Tuning a helical minibinder against a bacterial transcriptional regulator

The target is a transcriptional regulator from Bacilli, possibly just one domain of the full protein.

Target sequence: MQGDGTLKKRYDYLDNEEQVLEKKVQEMQARLDFLRFKKWYYKTSVEAGTEAIHFTPGTNFVDPTTHDQYKEKLRETSDIHDLIDL

The binder is a helical miniprotein of 91 residues.

Starting design: MSMKEVAEKLVEKLKLELEAILGDDSLSGEEIVKKSKKVKKEFMKELKKDLKKVAGEDSEEEEKEMEDIIENFEFMLKMIMDKIADEVLFN

Predicted structure:
Amino acid sequence: MQGDGTLKKRYDYLDNEEQVLEKKVQEMQARLDFLRFKKWYYKTSVEAGTEAIHFTPGTNFVDPTTHDQYKEKLRETSDIHDLIDL
Amino acid sequence: MSMKEVAEKLVEKLKLELEAILGDDSLSGEEIVKKSKKVKKEFMKELKKDLKKVAGEDSEEEEKEMEDIIENFEFMLKMIMDKIADEVLFN
Repeated sequence: MQGDGTLKKRYDYLDNEEQVLEKKVQEMQARLDFLRFKKWYYKTSVEAGTEAIHFTPGTNFVDPTTHDQYKEKLRETSDIHDLIDL
Repeated sequence: MSMKEVAEKLVEKLKLELEAILGDDSLSGEEIVKKSKKVKKEFMKELKKDLKKVAGEDSEEEEKEMEDIIENFEFMLKMIMDKIADEVLFN
């Protein structure tokens, strides 16, 4: 009754559901990545006693290289919680 | 113009626009947050467009450099927006 066309439609439905779910996982990971960066940002600020370590000199604007600094430390770290936890 | 120079030029524009919003005493806190988020969105759109024009189309190294710059600015701007929202809530 439902031949090869029905089987492929069932597969295609699951393939689409996989793509949707994978996108949601990627979105959650991005939210976690930003939260971890924020933890590092404020942890280092607390340790230094000032947020100004993350500012472009002479401003109160976050320096665009701040995230590069985090990524460099992240590459050197085997346990991310050593980097981001107080 | 290099990718670094493109980004630096756009950052100066961004700073001026955000300073104008934050210094406008006629704006409510809600208006400040809303306008600042719009500036962020427009900055990221211009950054991606202008970096793409300068990056070599056939260079994987320049493509990766462009992606890193964009990611760094996304994180920087998320921090700035969070700080603006916190300032509005405090005051």

The site on the target has a helical face bearing F34, F37, K38, Y41 and Y42, a loop stretch running from F55 through F61 and V62, and further helical residues including E51, P64, H67, D68 and K71. The starting binder lays its helix 3 across this surface, while helix 1 reaches target F61. All structures and binding effects described here are inferred by computation, and none has been measured. Each mutant is made from the best design so far and compared with it, and every swap is in the binder.

1. In silico, the K15F mutant's affinity improves over the starting design. The old lysine, on helix 1, rests against target F61. The phenylalanine keeps that contact and also reaches target T56, while binder L22 now meets F61 too. An aromatic ring probably covers this part of the loop better than a flexible, charged chain does. F15 is carried forward.

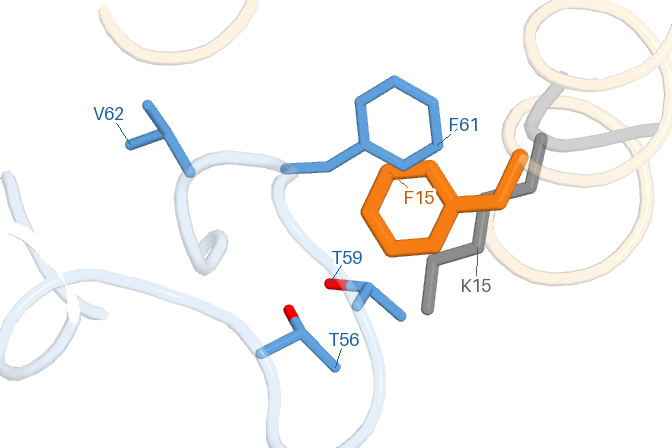
K15F beside target T56, T59, F61 and V62, with the old side chain gray, the new one orange and target residues blue. Only one of the repeated predictions is pictured each time, with dashes for its possible hydrogen bonds; only those that persist from model to model count as bonds in the text.

2. The binder is altered by F75Y+K83R, and its predicted grip on the target tightens. Both positions lie on helix 3. Y75 stays against target F34, F37 and H67 but leaves D33. R83 keeps the lysine's salt bridge to target E51, trades contact with V62 for F55, and hydrogen-bonds to the backbone of N60. Arginine's broad tip can serve several partners at once, which may explain the gain, though the two swaps are not tested apart. Both are kept.

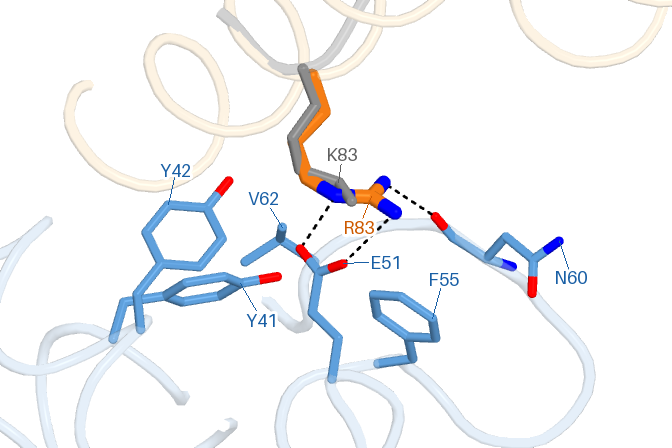
K83R with target E51, F55, N60 and V62.

3. Per the model, N72K+D82E probably boosts affinity. On helix 3, N72 forms hydrogen bonds with target H67, D68 and K71; the lysine instead lies along H67 and makes a salt bridge with D68. E82, one carbon longer than aspartate, retains the bridge to target K38 and also leans on F34. Each new residue thus pairs its charge while offering its hydrocarbon stem to a ring, and either could be responsible. Both join the best design so far.

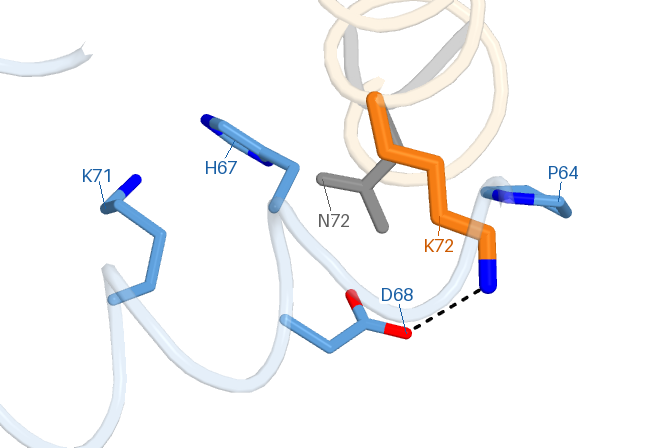
N72K with target P64, H67, D68 and K71.

4. Given E71D+Y75N, the mutant is expected to fall far short of the best design so far. The model cannot place it reliably on the target, so its contacts are unknown. Before the swaps, binder E71 on helix 3 touches target H67 and pairs with target K71, and Y75 sits among target F34, F37 and H67. Shortening the acid and removing the ring plausibly weakens both attachments. Neither swap is kept.

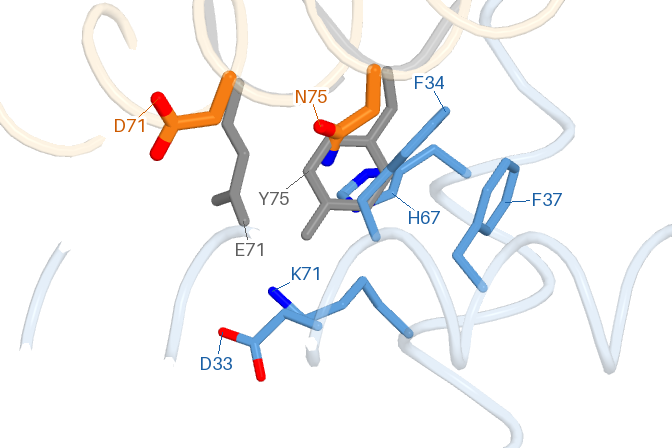
Y75N and E71D, laid onto the earlier design's pose, with target F34, F37, H67 and K71.

5. With L22I+E42D, the binder is predicted to bind about as before. Isoleucine at 22, on helix 1, meets target F61 just as leucine does, so either hydrophobic shape seems acceptable. Binder position 42, on helix 2, has no lasting contact with the target as either acid. The best design so far stands.

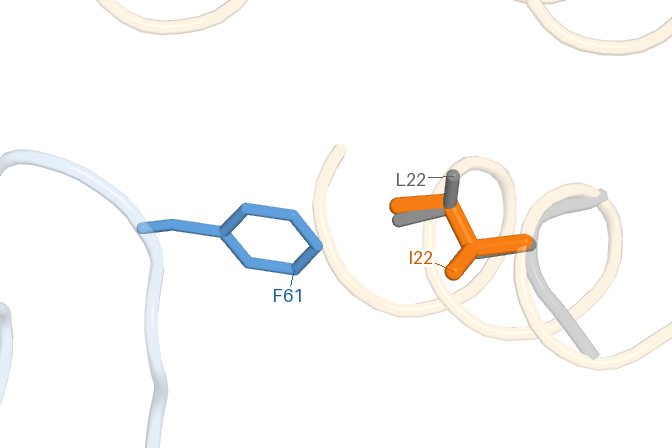
L22I next to target F61.

6. Computed affinity declines for E19K+E82D. E19, on helix 1, rests against target F61, whereas the lysine only grazes it. D82 still pairs with target K38 but no longer reaches F34. Farther off, binder E71 and K72 lose contact with target H67, and Y75 with F37, which suggests that helix 3 sits a little differently. The cost cannot be divided between the swaps, and both are dropped.

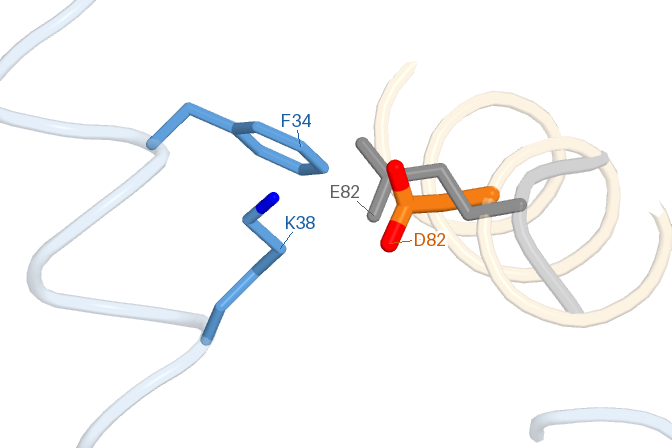
E82D with target F34 and K38.

7. E71Y+E82Q is predicted to loosen the binder's grip greatly. Y71 still touches target H67 but cannot form the salt bridge to target K71. Q82 has glutamate's length without its charge, and it merely brushes target F34 and K38. Binder K72 also slips off H67. Giving up salt bridges at both ends of the helix 3 contact strip is a likely cause, and the mutant is discarded.

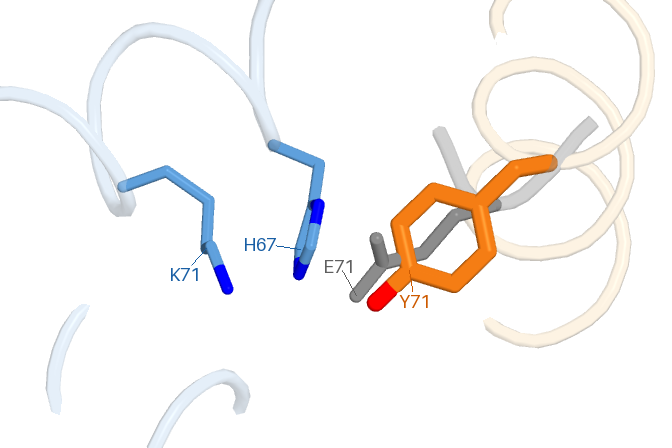
E71Y with target H67 and K71.

8. The model suggests that E19D lowers affinity. The aspartate keeps the charge and still touches target F61, so the local contact does not explain the result. As in mutant 6, binder F15 picks up target T59, while E71 and K72 leave target H67 and Y75 leaves F37. A small change on helix 1 may therefore shift how the whole binder sits. E19 stays.

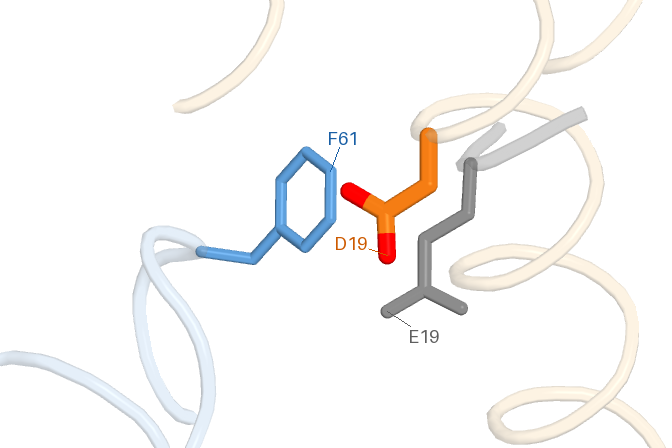
E19D next to target F61.

9. The F73V+E82D mutant is expected to bind less well than the best design so far. F73, on helix 3, lies against target P64, and the smaller valine makes no consistent contact. D82 again holds the bridge to target K38 while losing F34, and the same helix 3 contacts with target H67 and F37 disappear. Both mutants carrying E82D fare worse, but each has a second swap, so the case for glutamate is only suggestive. Neither change is retained.

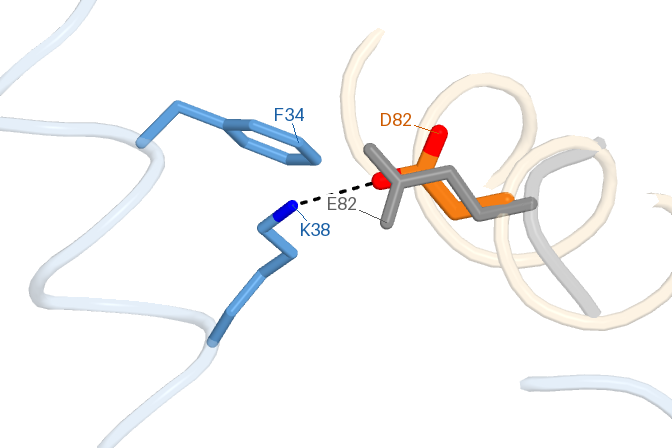
E82D beside target F34 and K38.

10. Carrying E71Y alone, the binder is predicted to bind less readily. The tyrosine preserves contact with target H67 and forfeits the salt bridge to target K71, so a ring apparently does not make up for the lost charge pair. The drop is smaller than in mutant 7, implying that E82Q adds a cost of its own there. E71 stays.

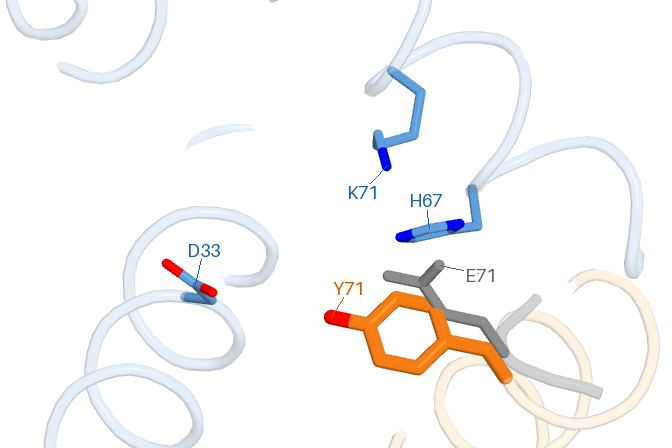
E71Y with target D33, H67 and K71.

11. In silico, affinity falls with L22S+E71R. The small, polar serine loses hold of target F61, which leucine and isoleucine both reach. R71 abandons target H67 and K71 and pairs with target D68, while binder K72 loses its own bridge to that residue. The binder's D68 also ends up close to the target's D68, putting like charges together. The new salt bridge seems only to displace an existing one, and both swaps are dropped.

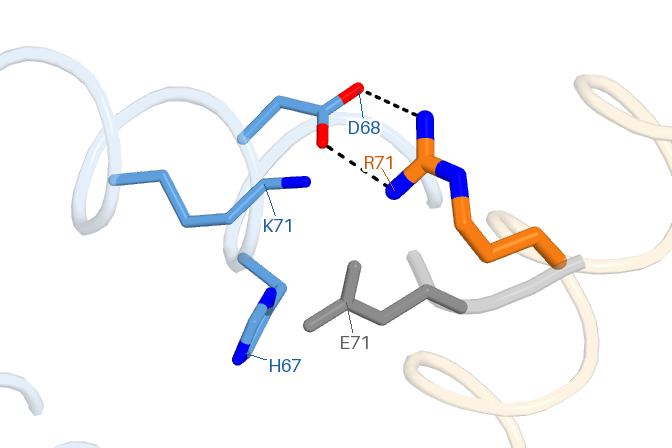
E71R with target H67, D68 and K71.

12. K72Y+K78R weakens the modelled grip sharply. No dependable bound arrangement emerges, so only the old contacts can guide us. K72 lies along target H67 and pairs with D68, while K78, also on helix 3, rests on target F34. A bulky, neutral tyrosine cannot keep that charge pair, making it the more obvious suspect, but the arginine may contribute. Both lysines remain.

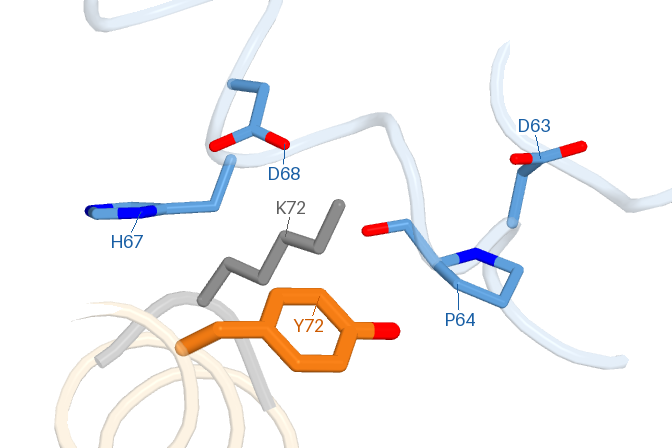
K72Y with target D63, P64, H67 and D68.

13. Per the model, K72R+Y75E probably reduces affinity. R72 keeps the bridge to target D68, although it lies against P64 in place of H67. E75 touches only target H67, giving up F34 and F37, and binder M79 loses F34 as well. Replacing a ring with a charge beside these phenylalanines is a plausible cause. It would fit mutant 4, though position 75 never changes alone. The mutant is set aside.

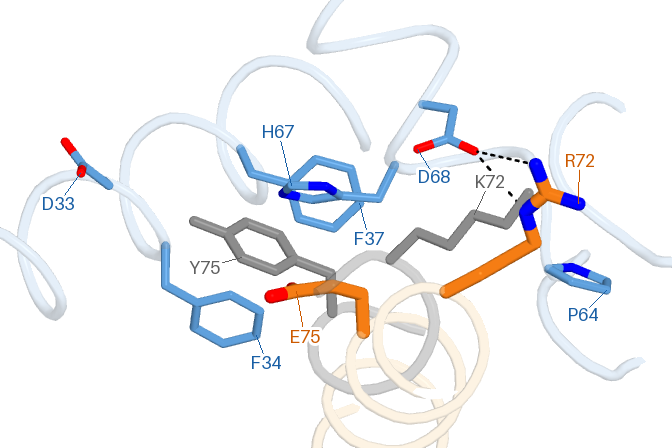
K72R and Y75E with target F34, F37, P64, H67 and D68.

14. Given F15M+R83Q, binding is expected to fall below that of the best design so far. M15 touches target F61 but misses T56, much like the original lysine. Q83 hydrogen-bonds to target Y41 and E51, but gives up the salt bridge, the contact with F55 and the bond to the N60 backbone. Both swaps reduce the binder's coverage of the loop, which probably outweighs the new hydrogen bonds. F15 and R83 stay.

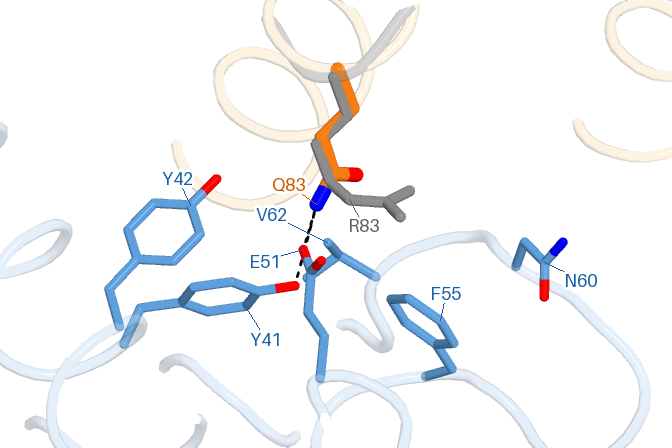
R83Q with target Y41, E51, F55 and N60.

15. With F73N+I80N, the binder is predicted to bind more readily. N73 still meets target P64, and binder V11 on helix 1 now joins it there. N80, on helix 3, keeps the isoleucine's contacts with target F61 and V62 and adds a hydrogen bond to the V62 backbone, while binder M76 comes away from V62. A polar group can pay its way in an interface when it finds a partner, so that bond is an attractive explanation, although the swaps come as a pair. Both are carried forward.

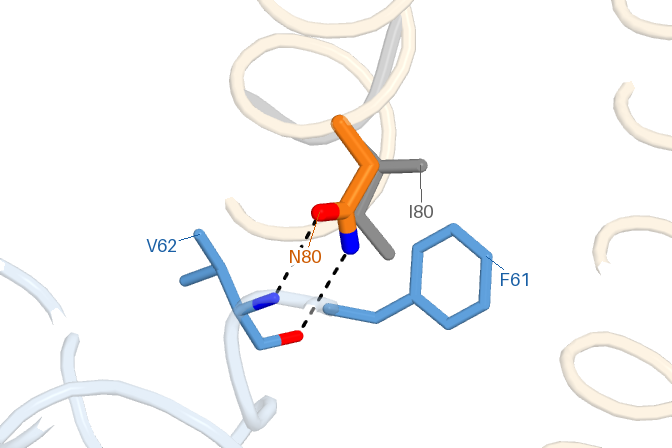
I80N with target F61 and V62.

16. The K72T+M79L mutant's computed affinity is lower. In the best design so far, K72 spans target P64, H67 and D68. Threonine keeps P64 but loses H67, and makes a hydrogen bond to D68 in place of the salt bridge. M79, on helix 3, nestles among target F34, F37, K38, Y41, Y42 and V62, whereas leucine misses F34 and Y42. The long, flexible methionine may fill this hollow better, though either swap could account for the decline. Neither is kept.

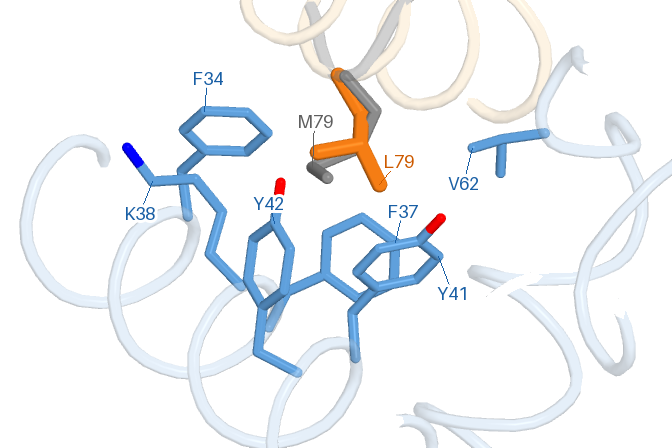
M79L with target F34, F37, K38, Y41, Y42 and V62.

17. V11L+N80L loosens the predicted grip. L11 touches target P64 as the valine does. L80 keeps target F61 but loses V62 and the backbone hydrogen bond, and the return of binder M76 to V62 evidently does not make up the loss. Together with mutant 15, this suggests that position 80 does better with an amide than with a purely hydrophobic chain. V11 and N80 remain.

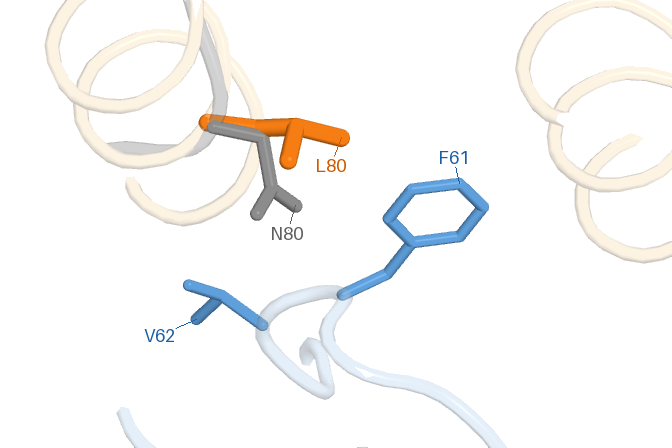
N80L with target F61 and V62.

18. The model indicates that E19Q+M76E greatly lowers affinity. Q19 makes only glancing contact with target F61. M76, on helix 3, lies over target D63 and P64; the glutamate keeps P64, leaves D63 and turns to H67, hydrogen-bonding to its backbone. Meanwhile binder E71 and K72 both lose H67. An acid may be poorly suited to this spot near target D63 and D68, though the change at 19 could share the blame. Both swaps are rejected.

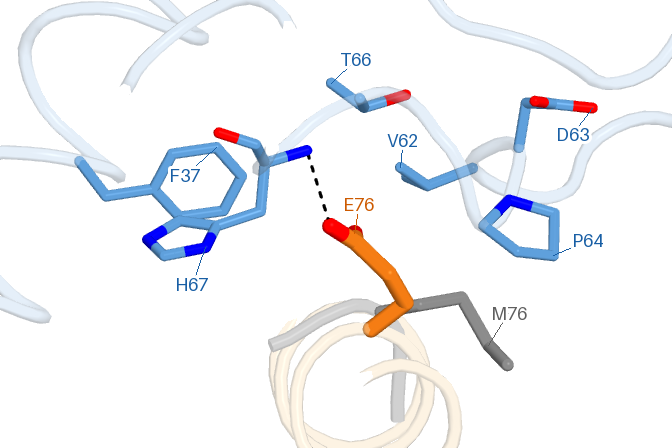
M76E with target V62, D63, P64 and H67.

The best design overall is mutant 15, which differs from the start by K15F+N72K+F73N+F75Y+I80N+D82E+K83R. It is predicted to bind far better than the starting design, and its interface is modelled with confidence.

Final design: MSMKEVAEKLVEKLFLELEAILGDDSLSGEEIVKKSKKVKKEFMKELKKDLKKVAGEDSEEEEKEMEDIIEKNEYMLKMNMERIADEVLFN

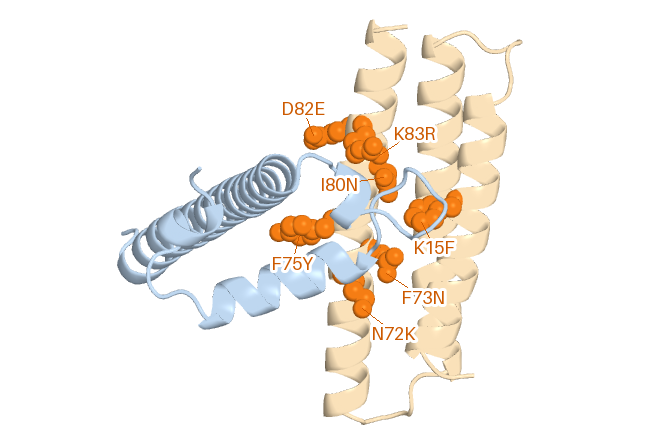
The final complex, with the target pale blue, the binder pale orange and side chains that differ from the start as orange spheres.

For this target, the predictions favor a helix 3 with a hydrophobic center: an aromatic ring at 75 against target F34, F37 and H67, and methionines at 76 and 79, the latter reaching target Y41 and Y42. Around that center they favor long charged side chains, with K72 facing target D68, E82 facing target K38 and R83 facing target E51. Glutamate is also preferred at 71, beside target H67, although its bridge to target K71 is not seen in the final model. The target loop appears to reward hydrogen bonds to its backbone, from N80 and R83, along with cover for its F61 from helix 1: phenylalanine at 15, glutamate at 19 and leucine or isoleucine at 22.

The predictions argue against shortening or neutralizing the charged residues, placing acids at 75 or 76, putting tyrosine at 71 or 72, and giving up the amide at 80. Only K15F, E19D and E71Y are tested singly, so the other preferences rest on paired swaps and are less certain.